# Side-chain swaps in a minibinder against holo-[acyl-carrier-protein] synthase

The target is holo-[acyl-carrier-protein] synthase from an unclassified Candidatus Arthromitus.

Target sequence: MIIGIGCDILEICRVESLLEYKGFLNKYFTDNEIYMFNTQKNKKKYVNKIASNLCVKEAFFKSISSSHKLKNFKFKDVEVLRYEDGRPYLNLLNGLKQLNNNVSITISNERDYVVSFIILEN

Starting binder sequence: MSDSSDSSSSSFPLSKELLKQIMREILEKFLRRKRGRMSDEELLRELQRVFRMIYRGLQEIFGNNPEDRRLVREASREVFREFRRRLEHH

This is the structural model for those sequences.
Amino acid sequence: MIIGIGCDILEICRVESLLEYKGFLNKYFTDNEIYMFNTQKNKKKYVNKIASNLCVKEAFFKSISSSHKLKNFKFKDVEVLRYEDGRPYLNLLNGLKQLNNNVSITISNERDYVVSFIILEN
Amino acid sequence: MSDSSDSSSSSFPLSKELLKQIMREILEKFLRRKRGRMSDEELLRELQRVFRMIYRGLQEIFGNNPEDRRLVREASREVFREFRRRLEHH
Repeated sequence: MIIGIGCDILEICRVESLLEYKGFLNKYFTDNEIYMFNTQKNKKKYVNKIASNLCVKEAFFKSISSSHKLKNFKFKDVEVLRYEDGRPYLNLLNGLKQLNNNVSITISNERDYVVSFIILEN
Repeated sequence: MSDSSDSSSSSFPLSKELLKQIMREILEKFLRRKRGRMSDEELLRELQRVFRMIYRGLQEIFGNNPEDRRLVREASREVFREFRRRLEHH
């Protein structure tokens, strides 16, 4: 049963602008995510991965917005990681841990944009 | 605490209207950001690119059930016509 859906679109070039602000990465991403960004092979892949993770987090928060009992948490309570084959997954932390097996995620990206979707089921 | 071991397809009923709402949300955000900053021809081309990204994402999530794939196609076709018409009337 679907209990929430979230989606978002993000311009990748906005991430380049956001990276100019001190503290942007530490405000929105966990150490594990930042480590993953830093292992990317070039600057283009680095920026794309950050944009993808940010877009997924926005979509996730929209997917839970209809359930007010899941409010008052931070972007860092949601980790967006990759399996070895590149598939994305969420590692939900703290009060969100109970949702870890109930989330479907997809990311579609191109040169200029990222689109992401989150489906919450129970 | 019922059994869930018999859930062979894990798919849930979708409505075409829910899919259209999801697609409109993304496309409206895109248009809000881009209208007035490019020619109508450029805007239509960029709209088509964003539309294809949306379509691919929805197919990935819902594509394991033929009925759900059909709903995604139908919703997508209807929404694209809706937004193209808005740009052509402008």

All structures and binding outcomes here are computed predictions, not experimental measurements.

1. The starting design is the first template, the best design so far, against which a candidate is compared. Candidate 1 carries R33->K/K34->L/I54->L. In binder helix 1, R33 lies near the target's like-charged R14, and K34 pairs with target E11 and rests on Y113. In helix 2, I54 meets target F117. With these swaps, the binder is predicted to hold the target less firmly. No reliable binding position emerges. Leucine cannot form the salt bridge to E11, which may contribute.

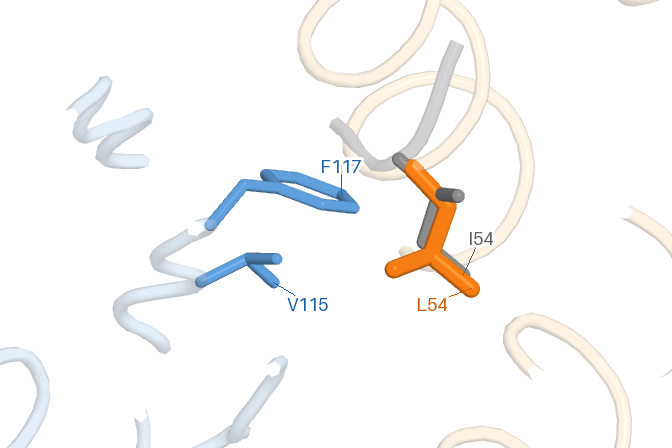
I54->L beside target V115 and F117, with the old side chain gray, the new one orange and target residues blue. Each close-up shows one of several predicted models, with close polar atoms joined by dashes; the text counts only contacts that most of the models share.

2. Candidate 2 is L18->N/I26->V/R49->G. In helix 1, L18 touches target I5, and I26 covers target C7, I9 and F117. In helix 2, R49 forms salt bridges with target E110 and D112, close to R111. The swaps likely leave predicted complex formation about unchanged, and the template stays. Binder N18 and G49 make no lasting contact, and V26 no longer reaches F117. The binder shifts and its F62 finds target I2, which may offset the losses.

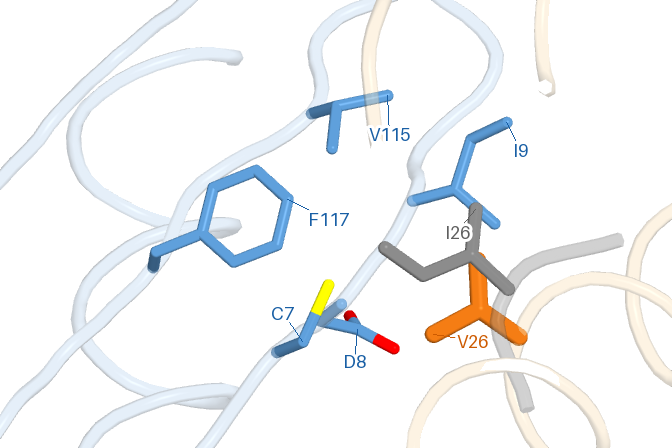
I26->V with target C7, D8, I9, V115 and F117.

3. Candidate 3 is K29->I/R56->N. Binder K29, in helix 1 near target K62, pairs with target D8, lies against I9 and hydrogen-bonds to its backbone. Binder R56, in helix 2, pairs with target E110. The predicted outcome is a loss of affinity. The binder cannot be placed with confidence, plausibly because both swaps remove a positive charge facing an acidic residue.

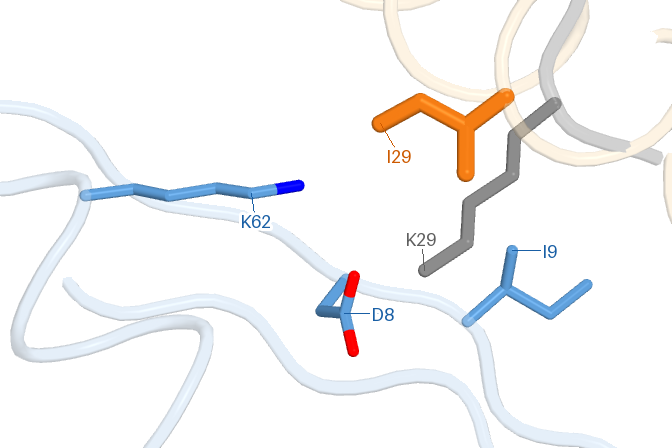
K29->I with target D8, I9 and K62.

4. Candidate 4, K29->R/F30->W/K34->W, enlarges three side chains in helix 1. The template's K29 engages target D8 and I9, its F30 touches Y113, and its K34 meets both E11 and Y113. With these swaps, the modelled binder holds the target less firmly. Its placement is again uncertain. Crowding or the missing charge opposite E11 could be responsible, but neither is isolated.

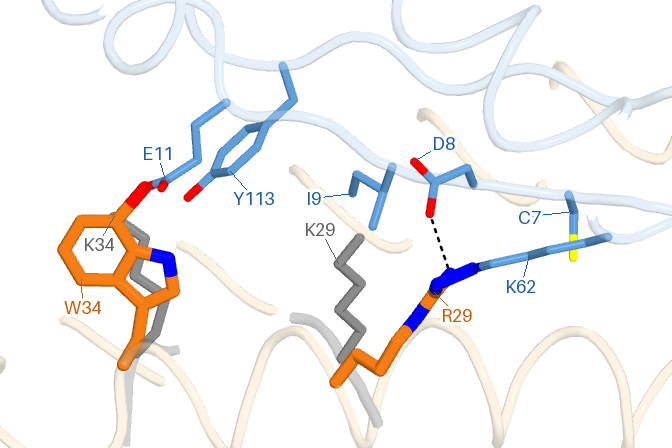
K29->R and K34->W with target D8, I9, E11, K62 and Y113.

5. Candidate 5 has the single swap E25->R, reversing the charge of a helix 1 residue that touches target C7 and pairs with target K62. The swap is predicted to strongly favor complex formation, and this candidate becomes the template. R25 itself has no stable partner. Elsewhere, binder P13, L14 and I61 gain contact with target M1, I2 and I105, respectively, while hydrogen bonds to target S108 and T106 disappear. The local contacts do not explain the gain, though the binder may settle better along the target's strands.

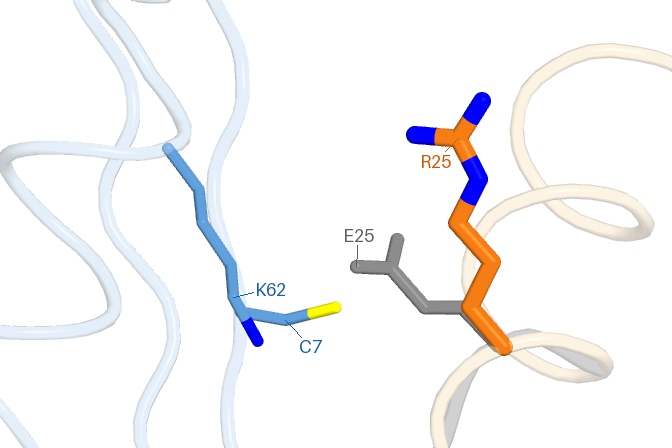
E25->R with target C7 and K62.

6. Candidate 6 is L18->D/I26->F/R49->Y. Binder L18 rests on target I5, I26 spans target C7, I9 and F117, and R49 sits near target R111. The predicted outcome is a large loss of affinity. F26 additionally reaches target D8 and V115, and Y49 hydrogen-bonds to E110 and touches R111 and Y113. However, D18 leaves I5, and the binder's N-terminal loop loses contacts with target M1 and I2, including a backbone hydrogen bond. A charge beside a hydrophobic patch, or the bulk of the new rings, may dislodge that loop.

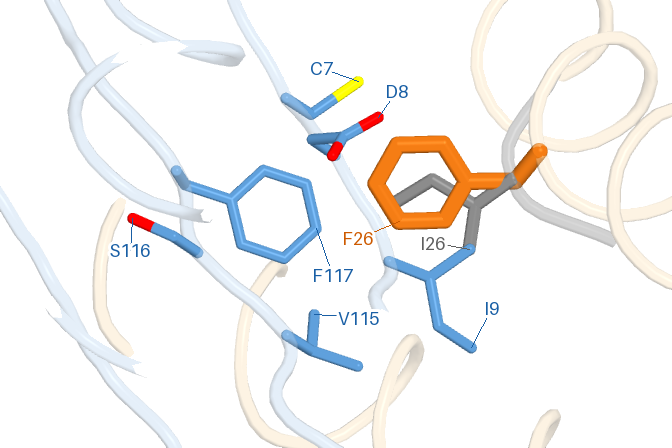
I26->F with target C7, D8, I9, V115, S116 and F117.

7. Candidate 7, V50->T/M53->L, alters helix 2. V50 sits against target I9 and Y113, while M53 stretches across target S108, E110 and Y113 to V115. With these swaps, the binder is expected to hold the target far less firmly. No dependable complex is obtained. Threonine brings a hydroxyl to a hydrophobic contact, and leucine is branched where methionine is flexible, so either could be the cause.

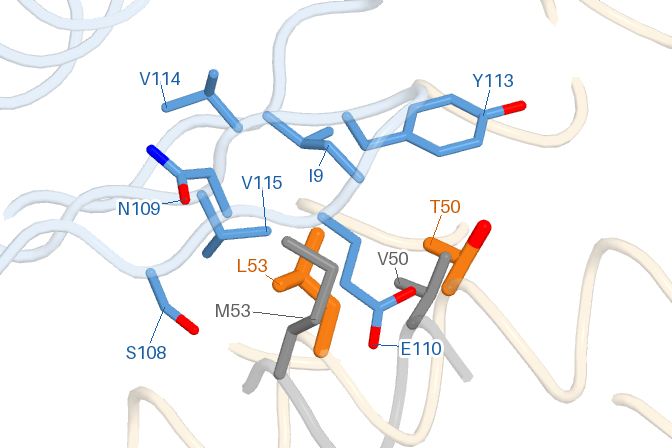
V50->T and M53->L with target I9, S108 to E110 and Y113 to V115.

8. Candidate 8 is F30->W/E46->D/N64->R. Binder F30 touches target Y113, E46 in helix 2 lies near the like-charged target D112, and N64, in the loop after that helix, has no regular partner. The swaps likely favor complex formation in the model, giving a new template. W30 and D46 both touch and hydrogen-bond to Y113, and R64 forms a salt bridge with target E121. Binder K34 also gains a hydrogen bond to Y113, and R37 pairs with target E11. These polar contacts plausibly help, although no single swap can be credited.

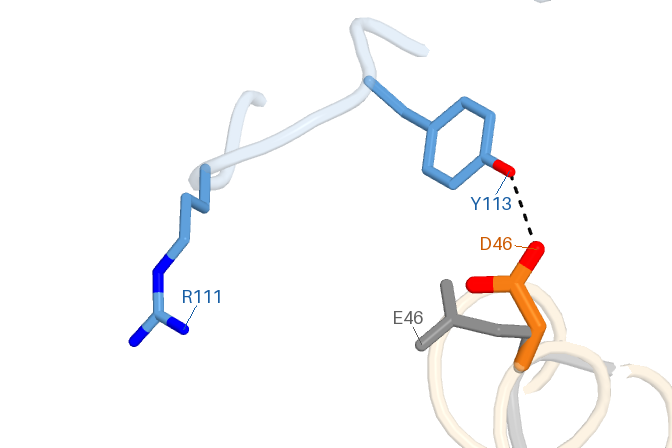
E46->D with target R111 and Y113.

9. Candidate 9 is F12->I/I54->Y. F12, in the binder's N-terminal loop, leans on target I2, while I54 only grazes target V115 and F117. The predicted outcome is a large loss of affinity. Binder I12 makes a backbone hydrogen bond to I2 but lacks the side-chain packing, and Y54 presses against F117. A large, partly polar tyrosine may fit poorly there, but the contacts do not account for so steep a drop.

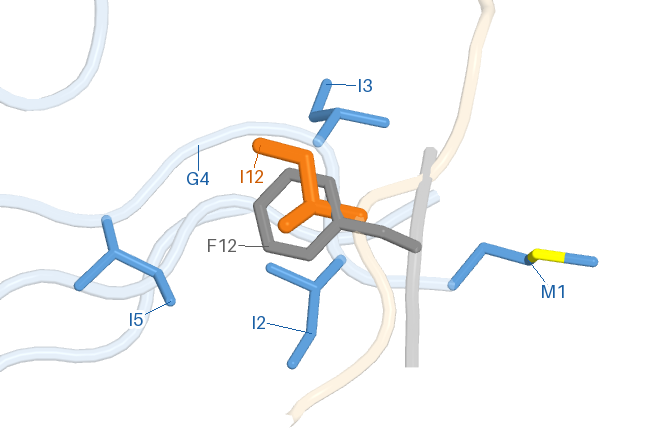
F12->I with target M1 to I5.

10. Candidate 10 carries M53->L alone, where the methionine covers target S108 to E110 and Y113 to V115. With this swap, the binder is predicted to hold the target about as firmly, and the template stays. L53 keeps that footprint except for V114, and binder R49 replaces R56 as the partner of target E110. Leucine apparently fills the site adequately. This points to V50->T as the problem in candidate 7, although the template has since changed.

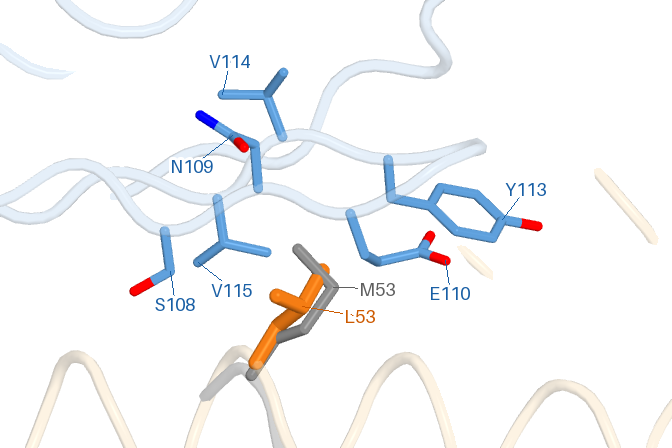
M53->L with target S108 to E110 and Y113 to V115.

11. Candidate 11, W30->F, restores the original residue in place of a tryptophan that touches and hydrogen-bonds to target Y113. The swap likely leaves modelled complex formation unaffected, so W30 is retained. F30 lacks the hydrogen bond but contacts both target I9 and Y113. Either aromatic ring seems sufficient, suggesting that candidate 8 owes more to D46, R64 or both.

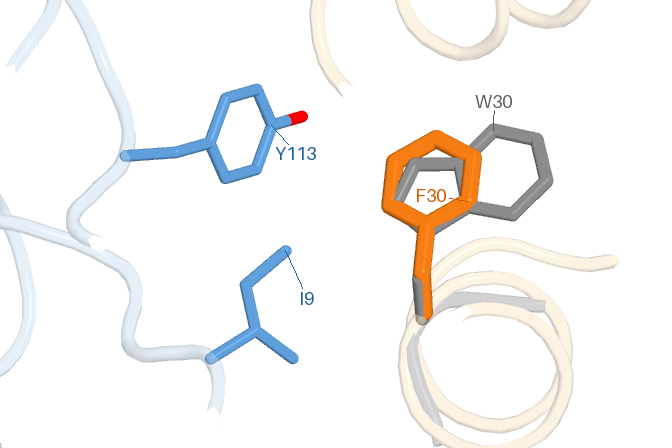
W30->F with target I9 and Y113.

12. Candidate 12 is K34->Q/M53->L. Binder K34 pairs with target E11 and both touches and hydrogen-bonds to Y113, while M53 lies across the target strands around S108 and V115. The predicted outcome is essentially no change in affinity, and neither swap is kept. Q34 only brushes E11 and Y113, and L53 behaves as in candidate 10. The lysine's salt bridge thus seems dispensable here, perhaps because binder R37 also pairs with E11.

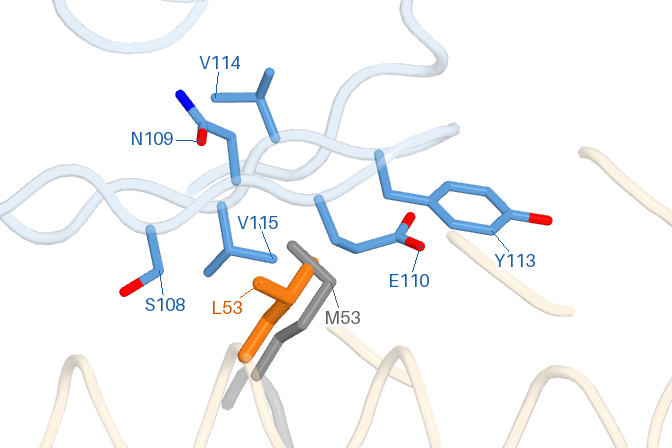
M53->L, from the double swap, with target S108 to E110 and Y113 to V115.

13. Candidate 13, S11->Y/F12->T, changes the binder's N-terminal loop, where S11 touches target M1 and F12 touches target I2. With these swaps, the binder is expected to hold the target just as firmly, leaving the template in place. Neither new residue maintains a contact. The F12 ring therefore appears optional, which casts suspicion on I54->Y in candidate 9 without isolating it.

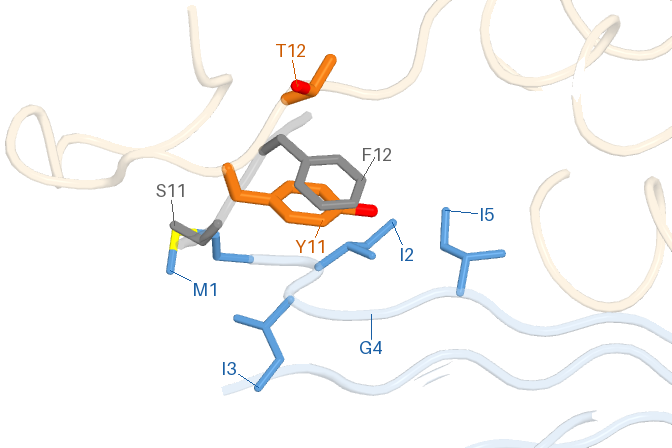
S11->Y and F12->T with target M1 to I5.

14. Candidate 14 is I22->L/R25->Q, both in helix 1. I22 contacts target I5, C7 and F117, and R25 skims target C7. The swaps are predicted to favor complex formation, and this candidate becomes the template. L22 keeps I5 and C7 but not F117, Q25 settles against C7, and binder K29 no longer lies close to target K62. Less positive charge near K62 and leucine's preference for helices could both contribute.

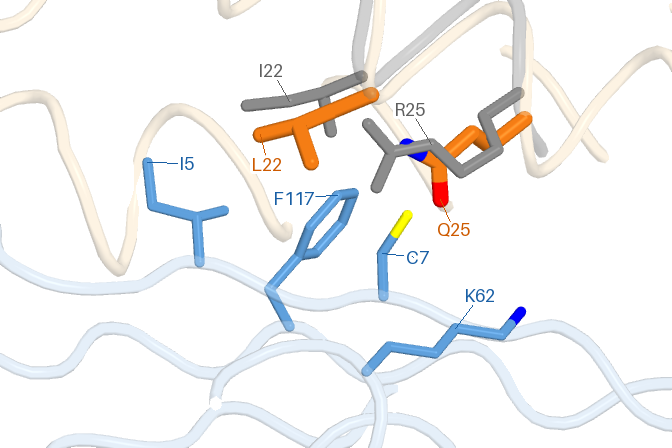
I22->L and R25->Q with target I5, C7, K62 and F117.

15. Candidate 15, M53->E/E60->A/I61->F, alters helix 2. M53 covers target S108, E110 and Y113 to V115, E60 touches target T106, and I61 nestles among target S104 to T106 and F117 to I119. The predicted outcome is a large loss of affinity. No trustworthy binding position remains. Glutamate at 53 would bury a charge near target E110, and phenylalanine may overfill the site at 61, but their effects cannot be separated.

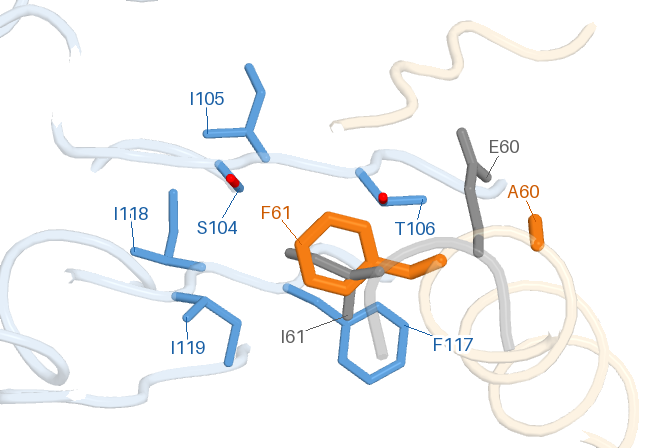
E60->A and I61->F with target S104 to T106 and F117 to I119.

16. Candidate 16 has only K34->H, replacing the lysine that lies against target E11 and Y113, with a salt bridge to the first and a hydrogen bond to the second. With this swap, the binder is predicted to hold the target far less firmly. H34 makes only glancing contact with either, and binder D46 stops resting against Y113. Since glutamine is tolerated in candidate 12, lost charge alone is an unlikely explanation. A rigid ring may disturb the cluster around Y113 where a flexible chain does not.

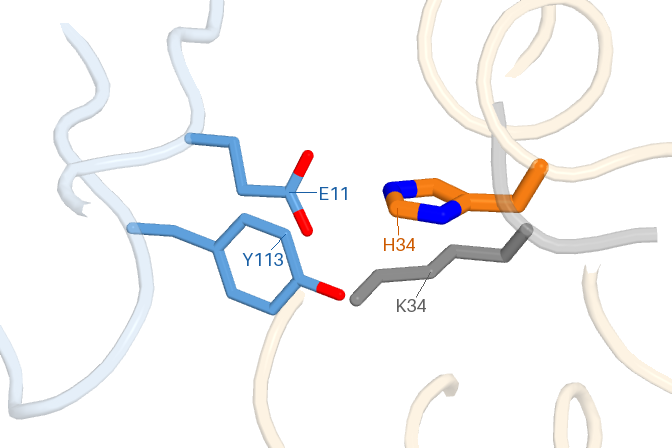
K34->H with target E11 and Y113.

17. Candidate 17 is I26->V/R49->V. Binder I26 covers target C7, I9 and F117, and R49 pairs with target D112 beside R111. The swaps likely disfavor complex formation in the model. V26 keeps the same partners, V49 touches target E110 and R111, and binder K34 loses its hydrogen bond to Y113. Binder R33 and D46 gain salt bridges to target E11 and R111. Because candidate 2 tolerates V26 and the removal of R49, the cause may instead be valine's branched shape at 49, or the different template.

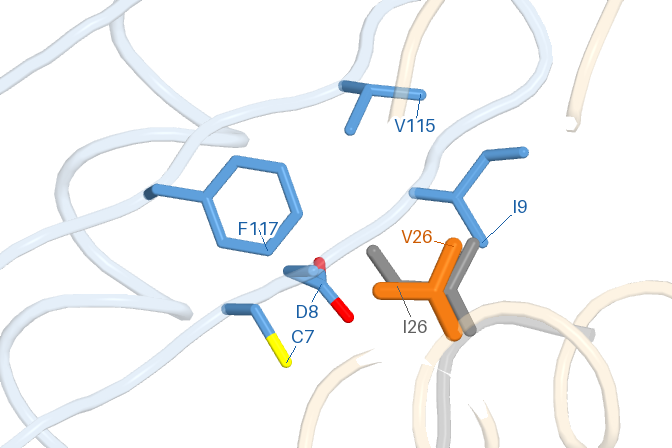
I26->V with target C7, D8, I9, V115 and F117.

18. Candidate 18 is G57->M/E60->K/R64->Y. In helix 2, G57 lightly contacts target T106 and F117, and E60 rests on T106. Binder R64 pairs with target E121. The predicted outcome is a loss of affinity. M57 spreads over target T106 to S108 and V115 to F117, but K60 only grazes T106 and Y64 has no steady partner. Binder L14, M53 and I61 also lose contacts. The missing salt bridge may matter, or methionine may wedge the helix away from the strands.

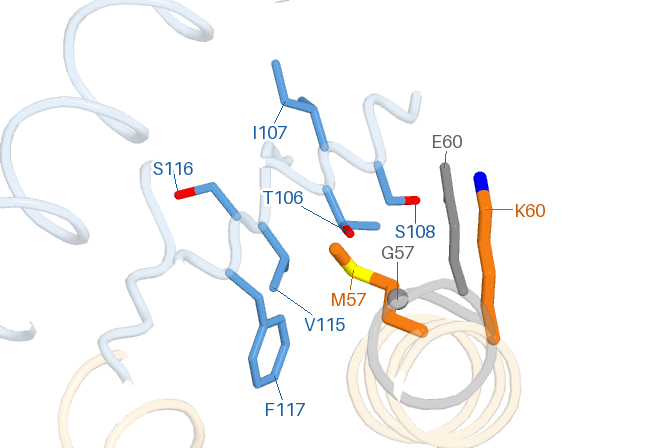
G57->M and E60->K with target T106 to S108 and V115 to F117.

The best design overall is candidate 14, which carries I22->L/E25->Q/F30->W/E46->D/N64->R relative to the start. It is predicted to bind far better than the starting design, with a confidently modelled interface.

Final binder sequence: MSDSSDSSSSSFPLSKELLKQLMRQILEKWLRRKRGRMSDEELLRDLQRVFRMIYRGLQEIFGRNPEDRRLVREASREVFREFRRRLEHH

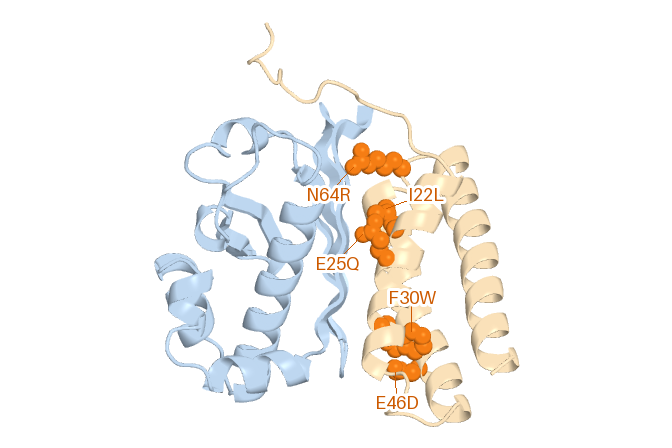
The final complex, with the target pale blue, the binder pale orange and side chains that differ from the start as orange spheres.

The predictions favor two helices laying hydrophobic side chains across the target's strands. Binder L18, L22 and I26 cover target I5, C7, I9 and F117, while L58, I61 and F62 cover the area around F117 and I119. Position 50 appears to need a nonpolar residue against target I9 and Y113, and position 53 accepts methionine or leucine. Target Y113 is best surrounded by an aromatic ring at binder 30, aspartate at 46 and a flexible lysine or glutamine at 34.

At the edges, the favored design sets binder K29, R37, R49, R56 and R64 against target D8, E11, D112, E110 and E121, respectively, although not every pair is needed. Neutral glutamine suits binder position 25, near target C7 and K62. The side chains at binder 11 and 12 appear to matter little.

The clearest predicted liabilities are glutamate at binder 25 and histidine at 34. Evidence from combined swaps also argues against replacing K29, placing acids at 18 or 53, using threonine at 50, and adding bulk at 26, 54, 57 or 61. Extra contacts from a larger side chain do not by themselves improve predicted binding.